Biochemist: Which surface of the target, an acetylglutamate kinase from Alphaproteobacteria, does this 79-residue minibinder cover?

Target: MRNKLKINLSNDEKKYLSGVLSFTEAEEYIKKFNKKTFVIKYGGNALTDSYLANNFAKDVVLIKKLGINLVIIHGGGPQISETLKENNIKSKFINGLRVTDKKTIKIVEKVLVNRINKKIVQLIKSLGGKAIGLPGHKKNLIEIKPLQNNLGFVGTPKKIKTKIIKGLLKKNYIPIVASLGFGKNNQVYNINADTVAGEMAASLSAMRFYFITNIKGVMDQNNKLITEITPKKAKELIKKNIIKEGMIPKVETCLTAVKKSAKAAVILDGRVPKLLLKEIFTKKGVGTLIGKK

Starting binder: MTVEFDDDDDDDEDRFEQQLALLAALFGEDFKERRENGEDGDDDEAEERLRRRLRRLFKGITPERIDAVVEAVREFRRR

In silico complex, binder last:
């Protein structure tokens, strides 16, 4: 047993804490969430903007220090589209899913693994976090069911090997999972990152599923943020066309995760600095919580 | 509600140490903020408050570990 405690907070981390986390809040947090698992779908401006990405990584490291297990799922749609365009490959989408032939899947894998995943891992490591990259198609992590033939190498999660994730969490790693999977003959498949994140949250019985997007959350008819709703209310708002268009599949992913076994889901605006800490530590939060009643 | 830890689990020990270090740092920041606002209390009283809160939060925490946190707060405040 060590006799001298070392504080692993830099001067920059101390300034980052200013106004966000009190001793009392940390106590309550440790009581409530110690050894619980948060699953985070990480994307949008929070991923692509370097200032916001640095803020996100700082939040992750601090939340981990509270004893919370973290699993981060990411995609890379805009970056994949950009790289395909640079290689004179035209992107085609069917129902929001990228048609993925042999050339496309190679680029998808390279962008997701060697660029985005690696960058997230390196950033968290540079801040003292134990991040580890875990592409979904490696180590039999995410087995897929192929979708329609006209989509090519696109699948949906069939089985997630959660023992791999739980083993890493027990060793205090932060798994950073790229939204890829494997099919027959170890063929690499592209998977919708939102779907992977929701299925991961359900499979791990996550205490929270944080869905980071580029919009403030669920808005009412007067364009005001709704901070908390039940699954029943969320379904009602979809039927009334108050939740529309691109928000519908995000809310439905959250509803599925909560129905299966995630304790609650939260839709967050990734354009907000200190987002996770503000959501977690304030009574109102900064997004829309979808929880059972 | 209290936090239990298991001496036989190295990953629990690492987590516990991270939690203690974070709490020490946050207590140090709270103390510094109170001084700047003219809300300075007696240092002994503040440290006893910290000791009491740690005993409530962590079931079975030893006096030696509490002393380590208090010393870390003192050193952190000097930085």
């Amino acid at each position: 047993m060590r006799n001298k405690l070392k504080i692993n907070l830099s001067n920059d981390e101390k300034k980052y804490l200013s106004g966000v986390l009190s001793f009392t809040e940390a106590e309550e947090y440790i009581k409530k969430f110690n050894k619980k698992t948060f699953v985070i779908k990480y994307g949008g401006n929070a991923l692509t903007d370097s200032y916001l990405a640095n803020n996100f990584a700082k939040d992750v490291v601090l939340i981990k220090k509270l004893g919370i297990n973290l699993v981060i799922i990411h995609g890379g749609g805009p970056q994949i589209s950009e790289t395909l365009k640079e290689n004179n490959i035209k992107s085609k989408f069917i129902n929001g899913l990228r048609v993925t032939d042999k050339k496309t899947i190679k680029i998808v894998e390279k962008v997701l693994v060697n660029r985005i995943n690696k960058k997230i891992v390196q950033l968290i490591k540079s801040l003292g976090g134990k991040a580890i990259g875990l592409p979904g198609h490696k180590k039999n992590l995410i087995e897929i069911k192929p979708l329609q033939n006209n989509l090519g190498f696109v699948g949906t999660p069939k089985k997630i090997k959660t023992k791999i994730i739980k083993g890493l969490l027990k060793k205090n790693y932060i798994p950073i999972v790229a939204s890829l999977g494997f099919g027959k003959n170890n063929q690499v498949y592209n998977i919708n990152a939102d779907t992977v994140a929701g299925e991961m949250a359900a499979s791990l019985s996550a205490m929270r599923f944080y869905f980071i997007t580029n919009i403030k959350g669920v808005m009412d008819q007067n364009n005001k943020l709704i901070t908390e709703i039940t699954p029943k209310k969320a379904k009602e708002l979809i039927k009334k066309n108050i939740i529309k268009e691109g928000m519908i599949p995000k809310v439905e992913t959250c509803l599925t995760a909560v129905k299966k076994s995630a304790k609650a889901a939260v839709i967050l605006d990734g354009r907000v600095p200190k987002l996770l800490l503000k959501e977690i530590f304030t009574k109102k939060g900064v997004g829309t919580l979808i929880g059972k009643k | 509600m209290t936090v239990e830890f298991d001496d036989d689990d190295d990953d629990d020990e690492d987590r516990f140490e991270q939690q203690l270090a974070l709490l020490a740092a946050l207590f140090g920041e709270d103390f510094k903020e109170r001084r700047e606002n003219g809300e300075d209390g007696d240092d002994d009283e503040a440290e006893e408050r910290l000791r009491r809160r740690l005993r409530r939060l962590f079931k079975g925490i030893t006096p030696e570990r509490i002393d380590a946190v208090v010393e870390a707060v003192r050193e952190f405040r000097r930085r």

Structural biologist: It covers the N-terminal loop and nearby helices, where target L5, I7, F23, I30 and L66 offer hydrophobic surface bordered by lysines. The binder's first helix makes most of the contacts. Every structure and binding outcome here comes from computation, not measurement.

Biochemist: The first step mutates the binder with D11Q, L23A, D30E and L57Y. D11 rests against target K170 and K171, L23 against F23 and I30, and L57 against E27, I30 and K31. D30 hydrogen-bonds to the target F23 backbone. What would you expect for binding strength?

Structural biologist: Probably a large drop, and no reliable pose emerges. Alanine may leave a gap and tyrosine may crowd its neighbours, but the effects can't be separated. The starting design remains the running best.

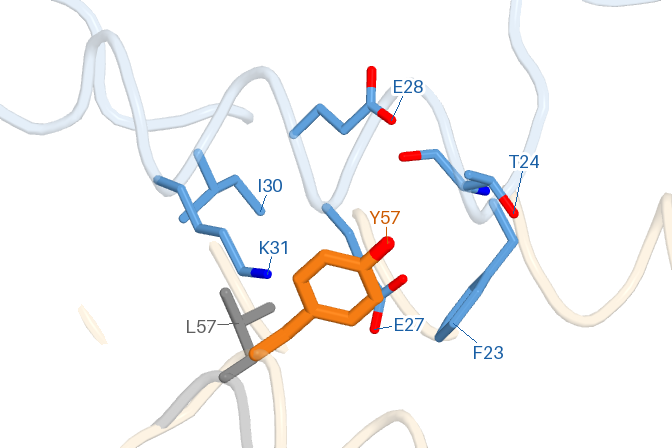
L57Y near target E27, I30 and K31, with the variant overlaid on the earlier pose, the old side chain gray, the new orange and target residues blue. Throughout, dashed lines are the polar contacts of just the one model drawn; only those that persist from model to model count as bonds in the text.

Biochemist: Does D30E alone, at that hydrogen bond to target F23, compromise recognition?

Structural biologist: No, predicted recognition improves, making this the running best. The longer glutamate keeps the bond, while binder A24 and F76 lose contact with target I7. It may reach the backbone more comfortably, though the contacts don't explain the gain.

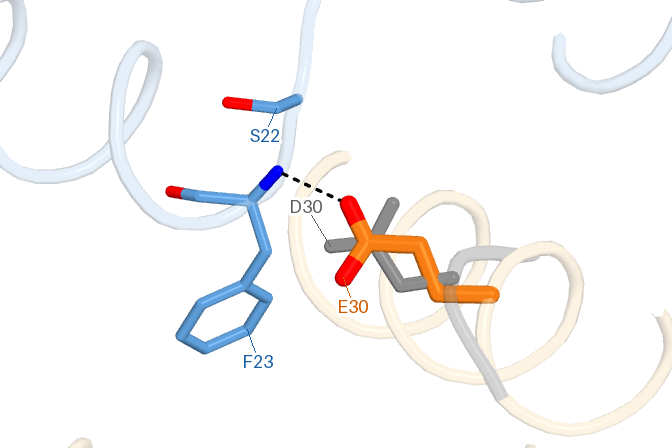
D30E beside target S22 and F23.

Biochemist: Now E4D, L22V, L57A and R65F. E4 has no stable contact, L22 meets target L17, K65 and L66, L57 lies on E27, I30 and K31, and R65 on L5. Does binding rise?

Structural biologist: No, predicted binding falls sharply, with no trustworthy placement. Shortening two interface leucines plausibly costs packing, although none of these mutations is isolated.

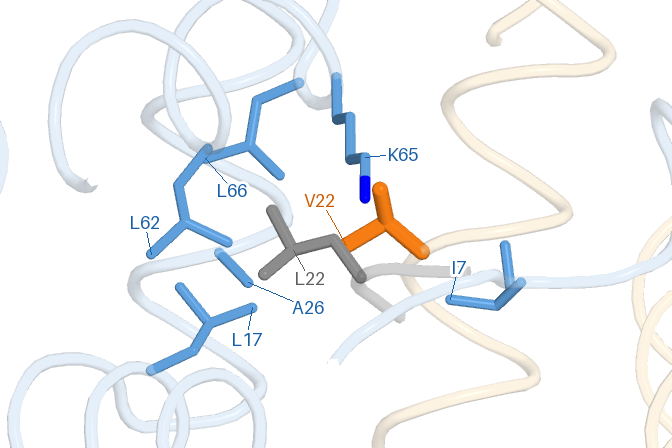
L22V among target L17, L62, K65 and L66.

Biochemist: Take M1E, E13R, A25V and R79Q. M1 grazes target K31, A25 grazes L9 and L17, and E13 and R79 have no consistent partner. Is the set expected to enhance or reduce affinity?

Structural biologist: It's expected to enhance it, and all four carry forward into the running best. V25 packs against target I7, L9 and K14. E1 and Q79 only brush the target, and R13 has no steady contact. Binder D9 gains a salt bridge to target K170, while D14 loses one to K130. Valine's extra methyl groups may fill spare hydrophobic space, but the credit belongs to the set.

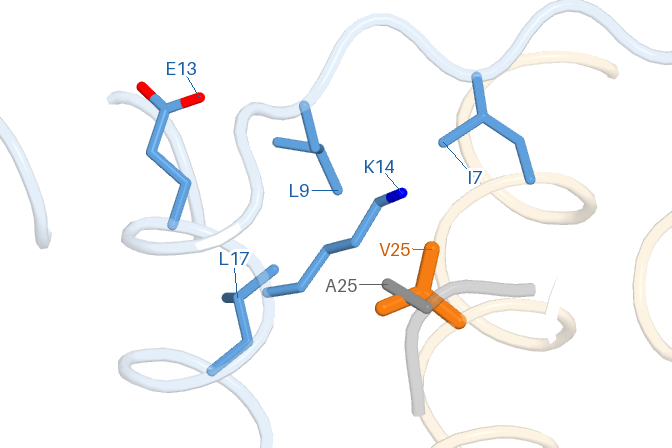
A25V beside target I7, L9 and K14.

Biochemist: Binder L26 sits against target L17, L21 and F23. Is binding better after L26H, or not?

Structural biologist: It's predicted to be far worse, and the model can no longer place the binder confidently. Those neighbours are all nonpolar, so histidine's polar ring probably finds too little to compensate for leaving water.

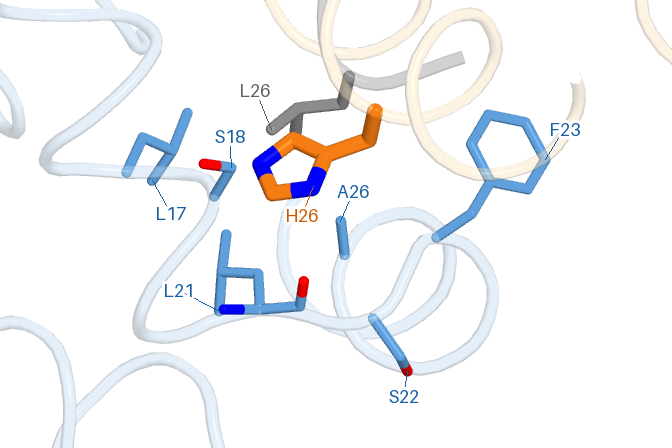
L26H among target L17, L21 and F23.

Biochemist: Binder A72 touches target L5. Pick the word for the A72K variant's binding: stronger or weaker?

Structural biologist: Neither; the prediction is about equal, so A72 stays. Lysine packs on target I7 and hydrogen-bonds to its backbone, perhaps only making up for the lost L5 contact.

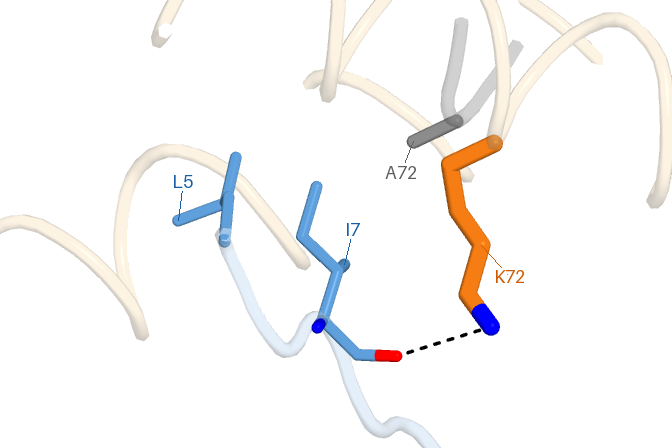
A72K beside target L5 and I7.

Biochemist: Next come L26K, L57Q, V69I and E75D. L26 contacts target L17, L21 and F23, L57 contacts E27, I30 and K31, V69 touches L5, and E75 skims K4. What do you expect of binding?

Structural biologist: It probably weakens greatly, and no dependable pose is found. A charge in the hydrophobic site around binder position 26 would fit the histidine result, though the other mutations may contribute.

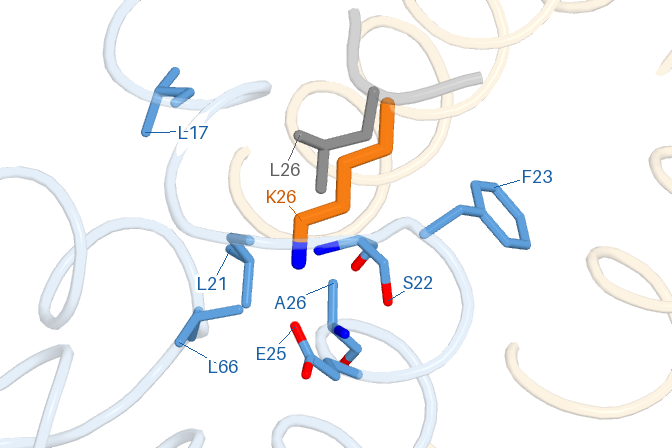
L26K near target L17, L21 and F23, with the variant overlaid on the earlier pose.

Biochemist: Consider V3W, D14Q, R15L and E30L. V3 packs on target I30 and N34, and D14 brushes N172. R15 lies against K35 and G67, near positively charged K64, and hydrogen-bonds to N172. E30 holds the F23 backbone. Is recognition compromised?

Structural biologist: Yes, severely, in the prediction. W3 keeps only target N34, Q14 grazes K130, L15 packs on G67 and N172, and L30 hardly reaches F23. Binder D11 also loses target K170. Leucine side chains can't hydrogen-bond, so those missing bonds may outweigh any relief from repulsion near K64.

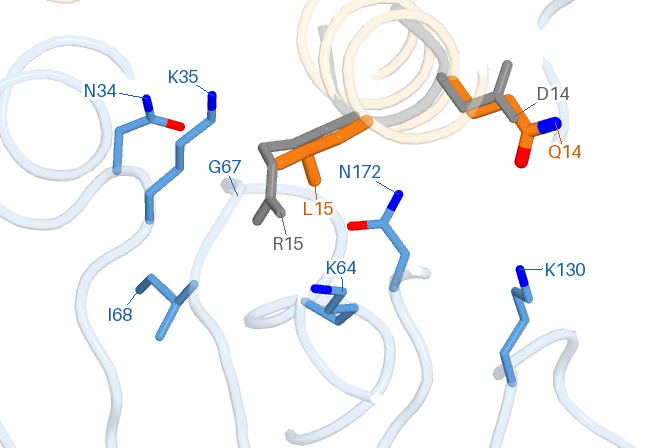
R15L and D14Q near target K35, K64, G67, K130 and N172.

Biochemist: Binder A21 packs against target L5. Does binding rise after A21G?

Structural biologist: No, predicted binding stays flat, and alanine is retained. Glycine only skims target L5 and I7, and binder L22 loses target L17. That methyl group apparently contributes little.

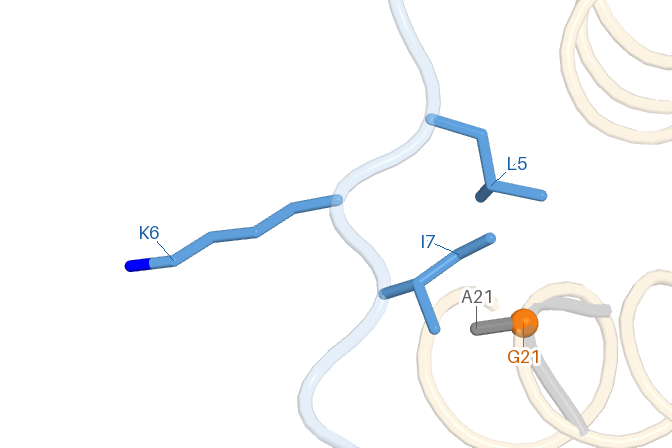
A21G beside target L5, K6 and I7.

Biochemist: Binder Q18 makes glancing contact with target K65. Should Q18D enhance or reduce affinity?

Structural biologist: It's expected to do neither, leaving the running best unchanged. Aspartate hydrogen-bonds to target N8, but that bond may merely replace one with water.

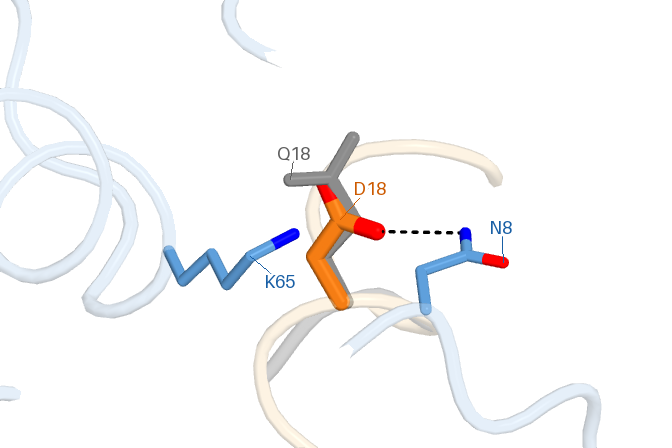
Q18D with target N8 and K65.

Biochemist: How about L22V, V25A, E36R and L50F? L22 touches target L17, L62, K65 and L66, V25 touches I7, L9 and K14, L50 touches F23, and E36 has no regular partner. Is binding better?

Structural biologist: No, it's predicted to be worse. V22 loses target L17 and L62, and A25 keeps only K14. F50 still meets F23, and R36 stays unengaged. Despite new contacts from binder Q18, Q19 and L23, the smaller side chains probably leave hydrophobic surface underfilled.

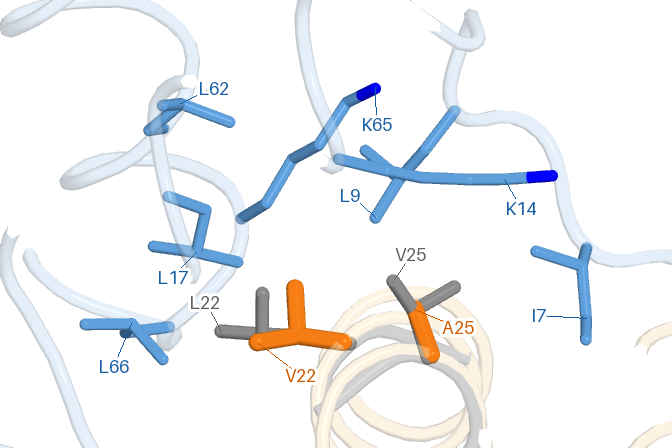
L22V and V25A near target I7, L9, K14, L17, L62 and L66.

Biochemist: Then E1M, Q19L, E30A and V70I. Q19 packs on target I30, L66 and G67 and hydrogen-bonds to N34 and the L66 backbone. E30 bonds to the F23 backbone, E1 grazes K31, and V70 has no lasting contact. Stronger or weaker?

Structural biologist: Weaker, as modelled. L19 keeps target I30 and L66 but neither hydrogen bond, and A30 loses its hold. Positions 1 and 70 behave as before. Binder E4 and F5 gain contacts with target K35, which seem insufficient to offset the lost polar anchors.

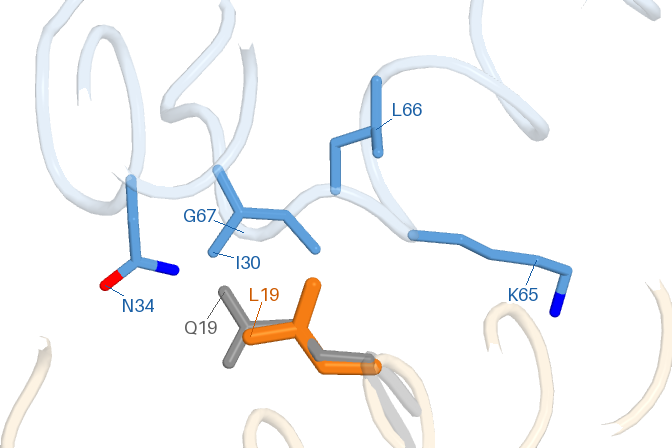
Q19L near target I30, N34, L66 and G67.

Biochemist: What would you expect from V3D, A21L, L22Y and F27M? V3 meets target I30 and N34, A21 meets L5, L22 meets L17, L62, K65 and L66, and F27 meets F23.

Structural biologist: Probably much weaker binding, with no convincing pose. Larger side chains at binder positions 21 and 22 could overcrowd the interface, but the added charge at 3 or the lost ring at 27 could also matter.

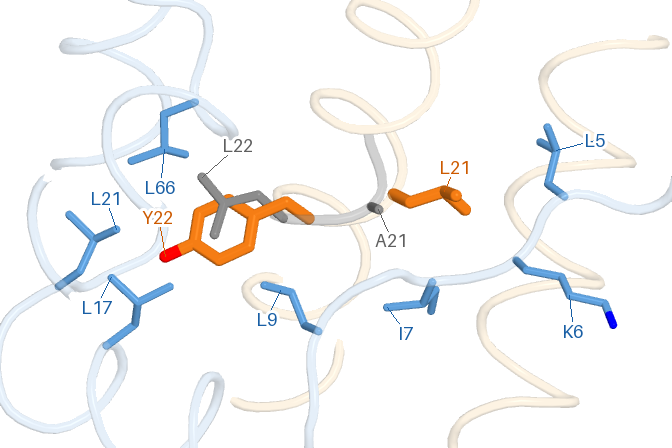
L22Y and A21L near target L5, I7, L17 and L66.

Biochemist: Binder E29 rests on target S18. Does E29N compromise recognition?

Structural biologist: No, predicted recognition is essentially unaffected, and E29 stays. Asparagine hydrogen-bonds to the target K14 backbone instead, suggesting that the negative charge is dispensable.

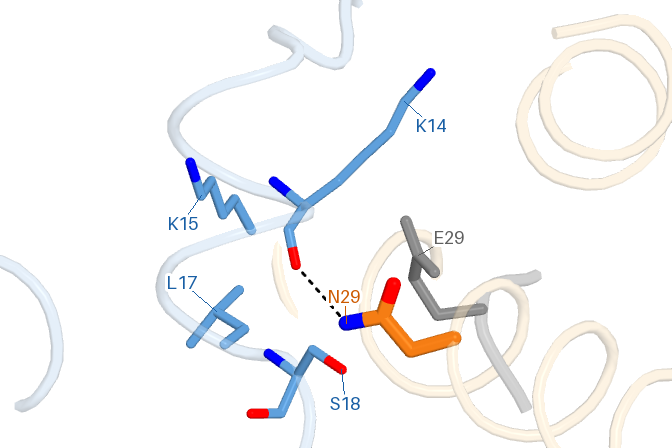
E29N beside target K14 and S18.

Biochemist: And does binding rise when E29Y replaces that same glutamate on target S18?

Structural biologist: No, it stays level in the prediction. Tyrosine packs against target K14 and S18. Acid, amide and aromatic ring fare alike, so this position appears permissive.

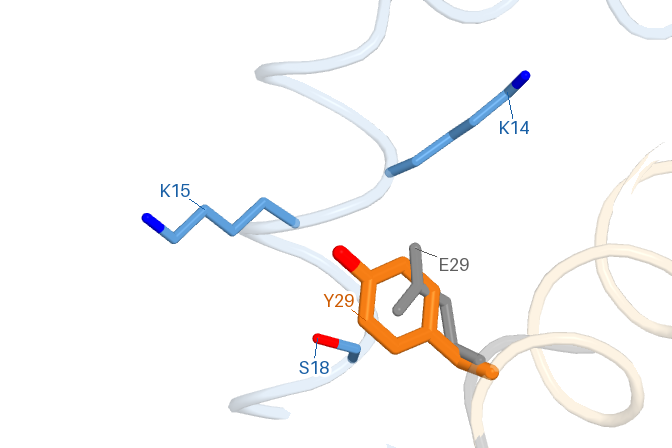
E29Y beside target K14, K15 and S18.

Biochemist: Which design is best overall?

Structural biologist: The one from the fourth step, carrying M1E, E13R, A25V, D30E and R79Q. It has a confidently modelled interface and is predicted to bind better than the starting design.

Its sequence: ETVEFDDDDDDDRDRFEQQLALLAVLFGEEFKERRENGEDGDDDEAEERLRRRLRRLFKGITPERIDAVVEAVREFRRQ

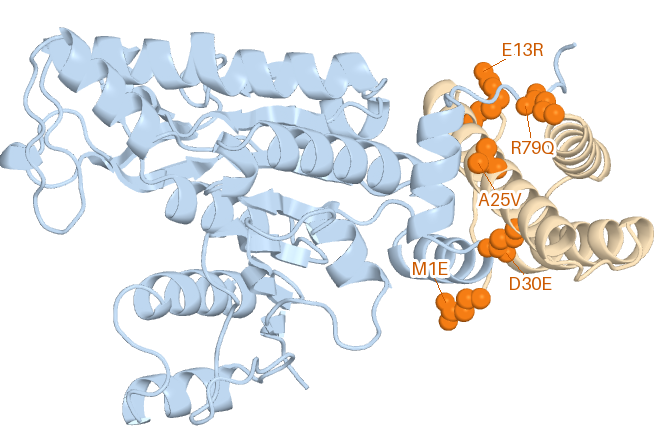
The whole final complex, with the target pale blue, the binder pale orange and side chains that differ from the start shown as orange spheres.

Biochemist: So what does this target want from a binder?

Structural biologist: The predictions favor a closely fitted hydrophobic core with polar anchors. The clearest case is binder L26, against target L17, L21 and F23. They also favor leucines at binder positions 22, 23 and 57, which cover target L66, F23 and I30, and valine at 25 against target I7 and L9, though that evidence comes from combined mutations.

For anchors, glutamate beats aspartate at binder position 30, bonding to the target F23 backbone. Binder Q19 and R15 look worth keeping for their hydrogen bonds to target N34, the L66 backbone and N172, again on grouped evidence. Binder D9 and D12 pair with target K170 and K35, but go untested.

Binder positions 18, 21, 29 and 72 tolerate the single mutations tried, and new hydrogen bonds there bring no clear predicted gain. Above all, the predictions argue against polar or charged groups at 26, and more tentatively against shrinking or overfilling the core, or trading its polar anchors for nonpolar side chains.